# Designing an antibody Fv against a DUF3144 domain protein

Our target is a DUF3144 domain-containing protein from Gammaproteobacteria, or possibly one domain of it: MSDEDGLQLSPQLMQDLRDTLKKHDARCSDDVLAMQYLVAAAGMMLSSYDNAQMNKHDALHDLSGFMHHVYDYMEQEKVKRAAPPPKDAMGVWKPGK

Our starting binder is an antibody Fv: VH: QVQLQESGPGLVKPSETLSLTCTVSGFNISYATWHWVRQAPGKGLEWLGVIYPSGSTNYNTPFTSRLTISVDTSKNQFSLKLSSVTAADTAVYYCARMFLGRFVHWGQGTLVTVSS VL: EIVLTQSPDFQSVTPKEKVTITCRASQSVGTNLHWYQQKPDQSPKLLIKHASTLASGIPSRFSGSGSGTDFTLTINSLEAEDAATYYCQQFSNNRATFGQGTKLEIK

The two are predicted to dock like this:
């Protein structure tokens, strides 16, 4: 999944992030704590970003909206994967899992 | 895949109100800021205004008395009304999504002609 | 209001030549200056973001530079499909402004 910025998101990236967090704090086997770390890191990076002319409140809102969008996108992908397989040449719908 | 589509009358009489709607698909309208930009024939791009998720708006100075931008979250749409139009308001009107200060998604544009 | 002034307004160019377009801001915008390409009857297309970063899918012959008030868009070897109008844009104080545009034509 990418947008206008061409992000290269992958299962390997997600695994590397999880491994790094667990190495830092072993409690990050709890996904809720891991997510807190990721959100905190994003906030710290934005605050530390050296660009005095950027409206960082606008940037914060944009990044928050993007996080919501990614969640919605991934939920739609789950629904598509649970959808029945396409009809065969006979047009018969087969219930999937 | 995010898609924006402008719709509305292509012809408006002078002194009346120009009204357009942008329909957004593939992106929840509550998660971004939404903009109108226009372009008169043979001329450059002109920013008209923005609407934020809160419903707050900011309009380009020449339009503050005539422009209203609004959102309908139940339809995933946002709209533009420009009152008291003249021939100077003839333009292609674009809706657009801004991300980190730049316009990353644009509608295809719709021409609105102001003529008797 | 931050005014963006582009130069030149128009340029007729031979293919494979280097093209330089400038954008000057009336106040500093840091690196928050973006470039768009617009071909006839099409929507604008993001070309360069944050002064110097190519947008996704943009050929490497395009580059951007500058910070503060003076910015440059460069096309190192012009292709025929690069004939278009180019705009710079900034967003600050909840307001966007565009430069007046630079039209490139092929000789």
């Amino acid at each position: 999944m990418s947008d206008e910025d061409g992000l290269q998101l992958s299962p390997q990236l997600m695994q590397d992030l999880r491994d790094t967090l667990k190495k830092h704090d072993a409690r990050c086997s709890d996904d809720v704590l891991a997510m807190q770390y990721l959100v905190a890191a994003a906030g710290m990076m934005l605050s530390s970003y050296d660009n005095a002319q950027m409206n960082k409140h606008d940037a914060l809102h944009d990044l928050s909206g993007f996080m919501h969008h990614v969640y919605d996108y991934m939920e739609q992908e789950k629904v598509k994967r649970a959808a029945p397989p396409p009809k065969d040449a006979m047009g018969v719908w087969k219930p999937g899992k | 895949q995010v898609q924006l589509q402008e719709s509305g009358p292509g012809l408006v009489k002078p002194s009346e109100t120009l009204s357009l709607t942008c329909t957004v698909s593939g992106f929840n309208i509550s998660y971004a800021t939404w903009h109108w930009v226009r372009q008169a024939p043979g001329k450059g791009l002109e920013w008209l205004g923005v609407i934020y998720p809160s419903g707050s708006t900011n309009y380009n100075t020449p339009f503050t008395s005539r422009l209203t931008i609004s959102v309908d979250t139940s339809k995933n749409q946002f709209s533009l009304k420009l009152s008291s139009v003249t021939a100077a308001d003839t333009a292609v009107y674009y809706c657009a999504r801004m991300f980190l200060g730049r316009f990353v998604h644009w509608g295809q544009g719709t021409l609105v002609t102001v003529s008797s | 209001e931050i005014v963006l002034t582009q130069s030149p307004d128009f340029q007729s160019v031979t293919p494979k030549e280097k093209v330089t377009i400038t954008c000057r801001a009336s106040q500093s915008v840091g690196t928050n200056l973006h470039w768009y390409q617009q071909k006839p009857d099409q929507s604008p297309k993001l070309l360069i973001k944050h002064a110097s970063t190519l947008a996704s899918g943009i050929p490497s012959r395009f580059s951007g530079s500058g910070s503060g008030t003076d910015f440059t868009l460069t096309i190192n070897s012009l292709e025929a499909e690069d004939a278009a109008t180019y705009y710079c844009q900034q967003f600050s104080n909840n307001r966007a402004t565009f430069g007046q545009g630079t039209k490139l034509e092929i000789k």

Numbering runs sequentially along each chain, without an antibody scheme. Binder residues carry VH or VL, and all others belong to the target. Every structure and outcome here is a computed prediction, and none has been measured.

The site combines a largely helical surface, from target D58 to D72, with loop residues around N51 and M54 and the acidic pair E4 and D5. Along the helix, VH F27 and Y31 lie against target H69, G65 and H68, while VH F99 and L100 cover target A59, D62, L63 and F66. VL T31 and N32 hydrogen-bond to target N51, and VH R102 and VL K49 form salt bridges with target D5. We compare each variant with the parent sequence, meaning the best design so far.

1. The VH F27Q/Y31M/R102H variant is predicted to bind far less tightly than the parent sequence, and we drop it. It removes the CDR-H1 rings that rest on target G65, H68 and H69, along with the CDR-H3 arginine that pairs with target D5. The variant cannot be placed reliably, so we have no new contacts to read. Lost packing and lost charge are both plausible causes.

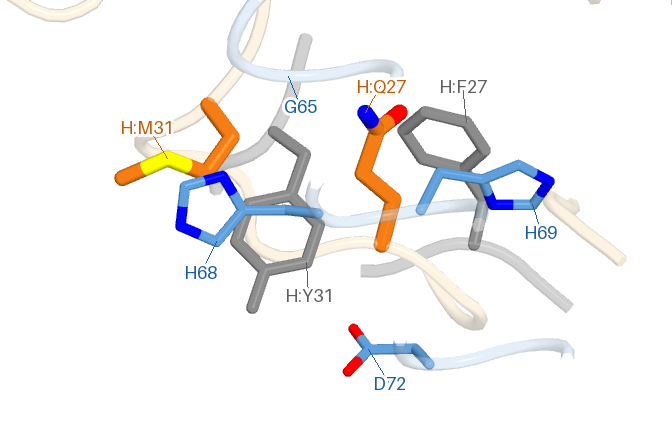
VH Y31M and F27Q near target G65, H68, H69 and D72, with old side chains gray, new ones orange and target residues blue. The close-ups each come from a single predicted structure, whose polar contacts are dashed; the description keeps to bonds found in a majority of the models.

2. As a result of VH Y52V/G101L, predicted affinity is lost, and the parent sequence stays. In CDR-H2, the tyrosine grazes target D58, whereas valine holds no lasting contact. In CDR-H3, the glycine only brushes target D62, while leucine settles against target M54. Perhaps it is costly to lose a long polar side chain beside the aspartate, but we cannot separate the two mutations.

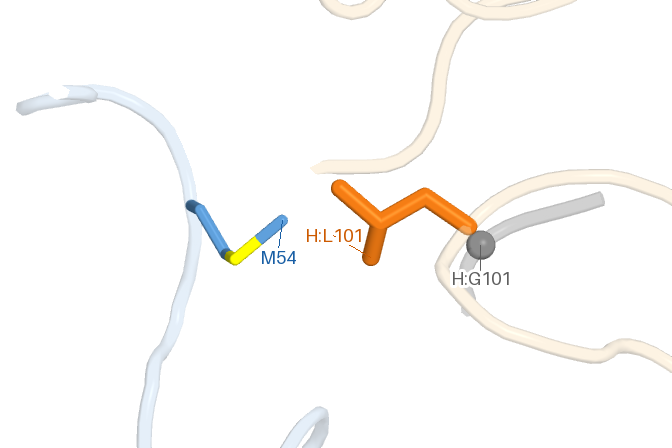
VH G101L beside target M54.

3. For predicted binding, VH Y52R/V104I with VL V29I is neutral, so none is kept. The arginine turns a glancing contact with target D58 into a salt bridge, VL I29 fits more closely against target Q53, and VL K49 gains a hydrogen bond to the backbone of target D5. However, VH I104 gives up valine's packing on target E4 and only skims D5, which may offset the gains.

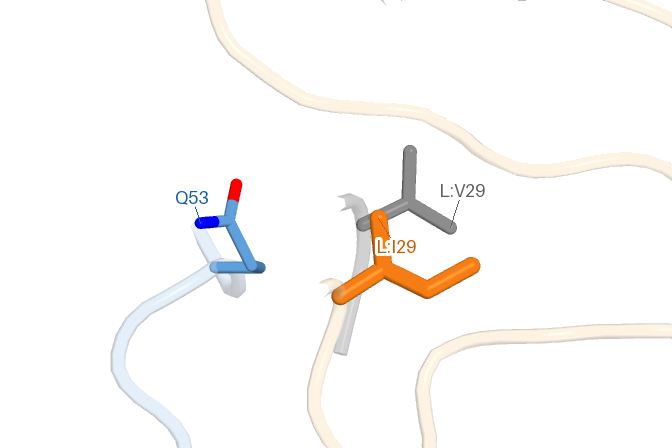
VL V29I beside target Q53.

4. So here's the deal with VH F27Q/H105K: it is predicted to bind far worse, and we set it aside. In the parent sequence, the phenylalanine rests on target H69 and the CDR-H3 histidine hydrogen-bonds to target E4. Lysine might seem a natural partner for glutamate, yet no dependable binding pose emerges. Both variants carrying VH F27Q fare badly, which suggests the ring matters, although neither isolates it.

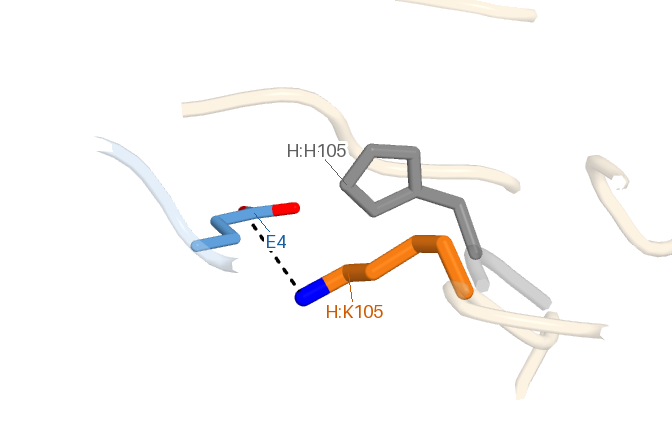
VH H105K beside target E4.

5. The variant with VH Y31H/F99Y and VL N32E shows essentially unchanged binding in the prediction, and we keep the parent sequence. VH H31 still lies against target G65 and H68, and VH Y99 against target D62 and F66. In CDR-L1, VL E32 preserves the hydrogen bond to target N51 and the contact with M54, adding some packing on N51. It seems one ring can stand in for another along the helix.

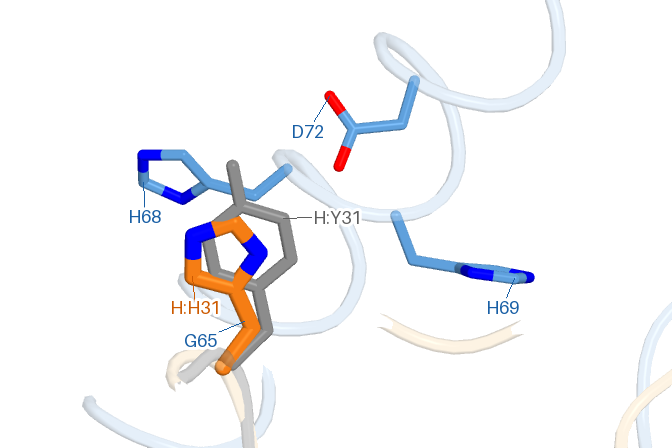
VH Y31H near target G65, H68, H69 and D72.

6. As a result of VH F99L with VL F91Y, predicted affinity falls steeply, and both are discarded. Beforehand, VH F99 sits on target D62 and F66, while VL F91, in CDR-L3, just reaches target D58. Afterward, the modelled complex is too uncertain to interpret. Since tyrosine is tolerated at VH 99, a reasonable inference is that this position needs a flat ring, which leucine cannot supply.

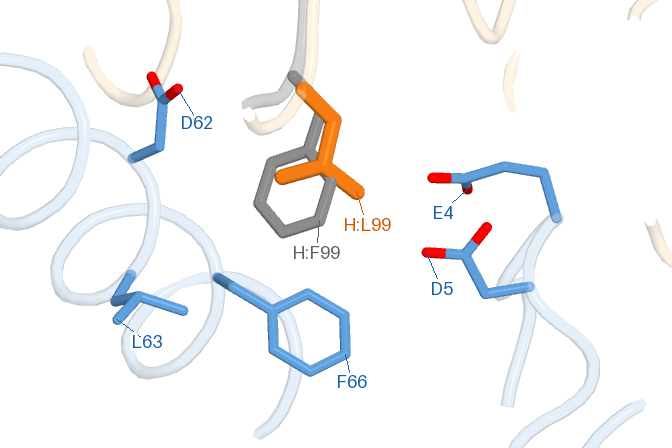
VH F99L among target E4, D5, D62, L63 and F66.

7. The variant with VH L100K/H105Y and VL N32Q is expected to bind far less tightly than the parent sequence, which we retain. The mutations replace residues that hydrogen-bond to target E4 and N51, and put a charge where leucine nestles against target A59 and L63. Burying lysine on that nonpolar patch is a likely penalty, though we have no trustworthy pose to check.

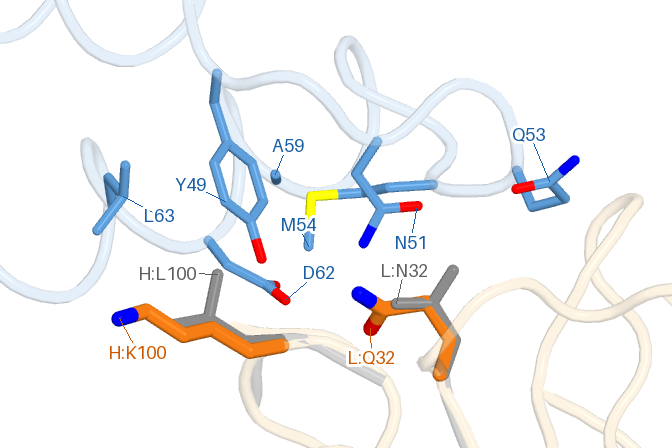
VH L100K and VL N32Q, laid onto the parent sequence's pose, near target N51, M54, A59, D62 and L63.

8. For predicted binding, VH S30V is neutral and is not carried forward. Neither serine nor valine at this CDR-H1 position makes a persistent contact with the target, so the interface probably has little to gain or lose.

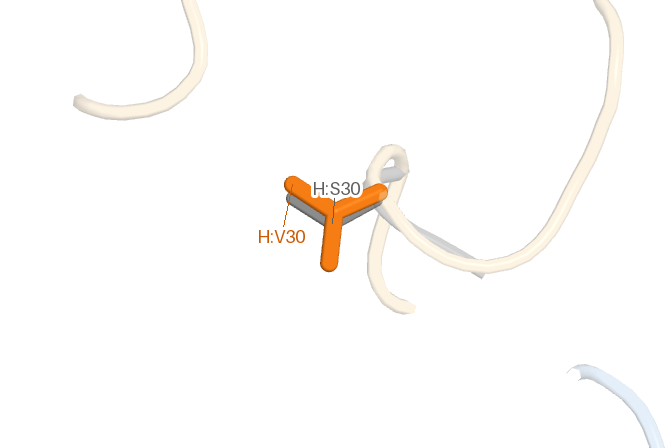
VH S30V, with no target residue close enough to draw.

9. As for VH G101H/V104I, it is predicted to bind about the same, so the parent sequence stands. Where glycine hardly meets the target, histidine lies against target M54, N55 and D58 and hydrogen-bonds to D58. The isoleucine loosens the contact with target E4. There is evidently room for a large side chain at VH 101, but the added contacts bring no net benefit here.

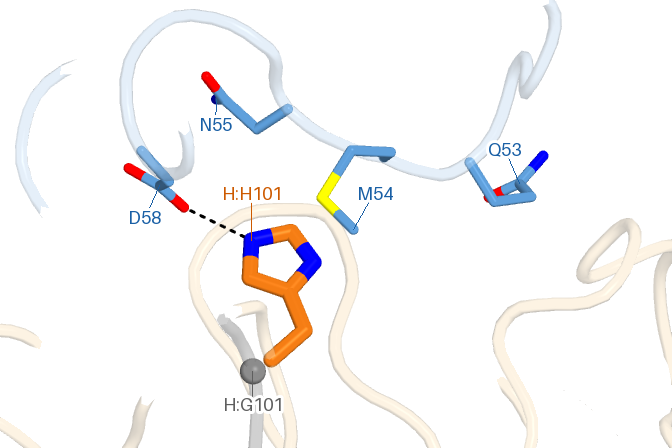
VH G101H near target Q53, M54, N55 and D58.

10. Here's the deal with VH L100F plus VL H50M: it is predicted to bind better, and it becomes the parent sequence. Phenylalanine keeps leucine's packing on target A59 and L63 and its backbone hydrogen bond to D62, while spreading onto M54 and D62. In CDR-L2, methionine packs against target M54, which histidine only grazes. Fuller nonpolar coverage seems to outweigh what is lost: VH F99 packing on target F66, the VH R102 salt bridge to target D5, and the VL T31 hydrogen bond to target N51. The credit belongs to the pair.

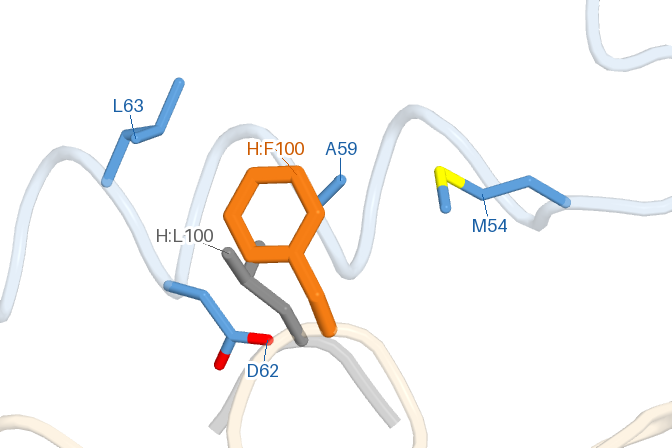
VH L100F among target M54, A59, D62 and L63.

11. The variant with VH F100L/V104I and VL M50H shows reduced binding in the prediction and is dropped. It undoes the previous two mutations and adds an isoleucine that rests on target E4. The lost contacts of VH F99, VH R102 and VL T31 return, but the restored leucine and histidine no longer pack against target M54. That supports our reading that covering this patch is worth more.

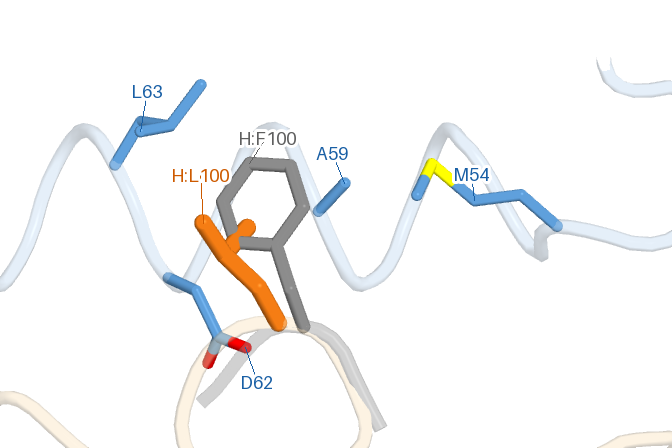
VH F100L among target M54, A59, D62 and L63.

12. With VL G30H/F91Y, predicted affinity holds, and the parent sequence is unchanged. In CDR-L1, glycine scarcely reaches target Q53, whereas histidine packs against N51 and Q53 and hydrogen-bonds to N51 and the D50 backbone. VL Y91 and VH Y52 gain hydrogen bonds to target D58, and VL N94 to target N55. Such bonds may only repay the cost of displacing water. The tolerance of VL F91Y also points toward VH F99L as the trouble in variant 6, although the background differs.

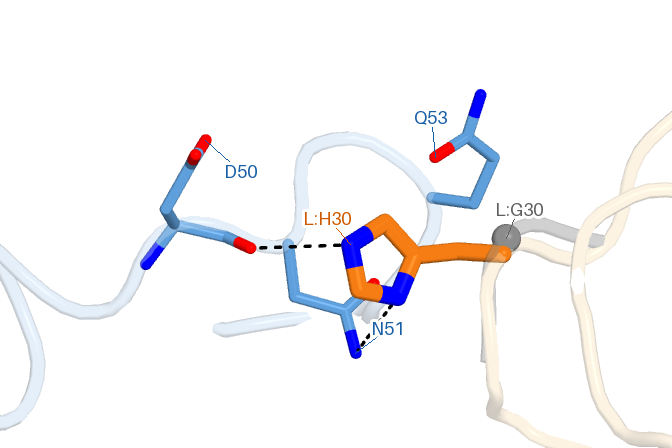
VL G30H near target D50, N51 and Q53.

13. The VH P53Q variant is predicted to bind more tightly, and it becomes the parent sequence. This CDR-H2 proline has no stable contact with the target, and glutamine merely brushes target H61, which hardly explains the gain. Elsewhere, VH R102 recovers its salt bridge to target D5. Removing proline's backbone constraint may let the binder settle differently.

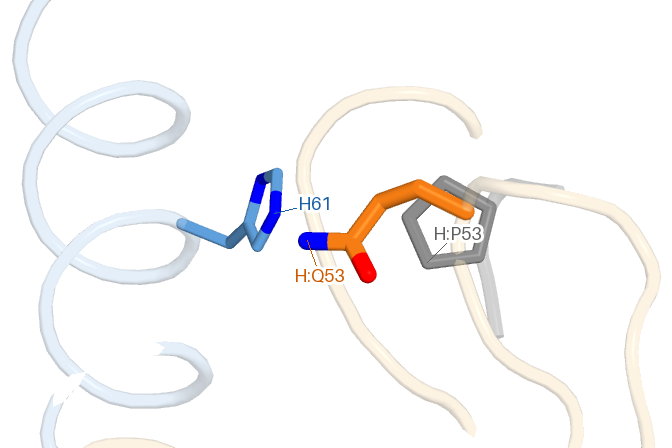
VH P53Q beside target H61.

14. As a result of VL G30H alone, predicted affinity is neither gained nor lost, so we keep the parent sequence. Histidine again replaces a faint contact with hydrogen bonds to target N51 and the D50 backbone, plus packing on N51 and Q53. By themselves, these contacts appear to add little.

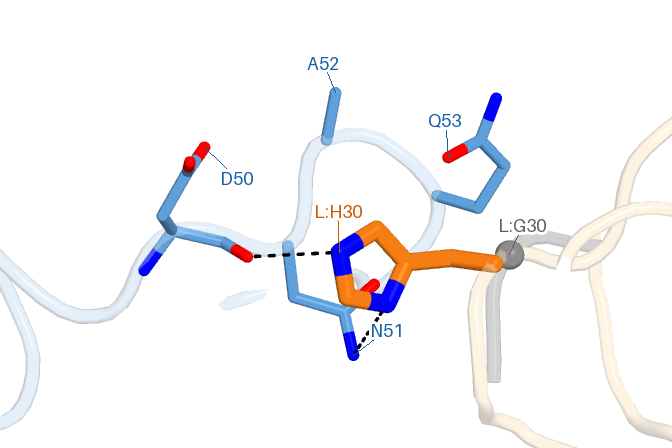
VL G30H near target D50, N51, A52 and Q53.

15. For predicted binding, VH F27W/Y52R with VL G30H is beneficial, and all three are kept. Tryptophan holds phenylalanine's contact with target H69 and extends to E4 and F66. Arginine forms a salt bridge with target D58, and histidine makes its familiar loop contacts. Meanwhile, VH Y31 loses the packing on target H69 and the hydrogen bond to D72 that it has in the parent sequence. Because the other two mutations appear in neutral variants, the larger ring is a tempting explanation, but it is never tested alone.

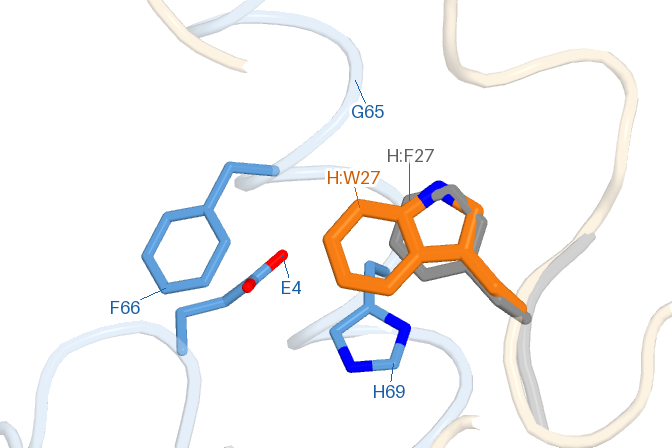
VH F27W near target E4, G65, F66 and H69.

Variant 15 is the best design overall, carrying VH F27W/Y52R/P53Q/L100F and VL G30H/H50M. It is predicted to bind far better than the starting design, with moderate confidence in the modelled interface.

Here is its sequence: VH: QVQLQESGPGLVKPSETLSLTCTVSGWNISYATWHWVRQAPGKGLEWLGVIRQSGSTNYNTPFTSRLTISVDTSKNQFSLKLSSVTAADTAVYYCARMFFGRFVHWGQGTLVTVSS VL: EIVLTQSPDFQSVTPKEKVTITCRASQSVHTNLHWYQQKPDQSPKLLIKMASTLASGIPSRFSGSGSGTDFTLTINSLEAEDAATYYCQQFSNNRATFGQGTKLEIK

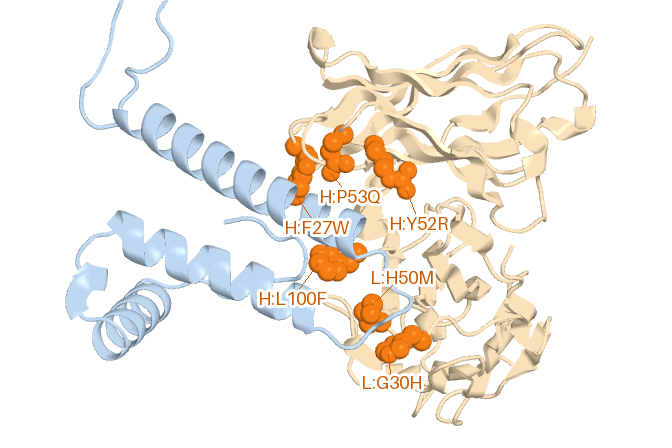
The final complex, with the target pale blue, the binder pale orange and side chains that differ from the start as orange spheres.

So what does this target want? The predictions favor aromatic side chains along its helix: a large ring at VH 27 by target F66 and H69, a ring at VH 31 over target G65 and H68, and phenylalanine or tyrosine at VH 99 against target D62. They favor VH F100 together with VL M50 over the nonpolar patch of target M54, A59 and L63, and glutamine over proline at VH 53. Around this core, the best model meets acidic residues with positive charges: VH R52 at target D58, VH R97 at target E4, and VH R102 and VL K49 at target D5.

The predictions argue against giving up the rings at VH 27 or 99, placing lysine at VH 100, or pairing VH Y52V/G101L, though each warning comes from combined mutations. They also give little reason to chase extra hydrogen bonds between target D50 and D58, which repeatedly leave predicted binding about where it is.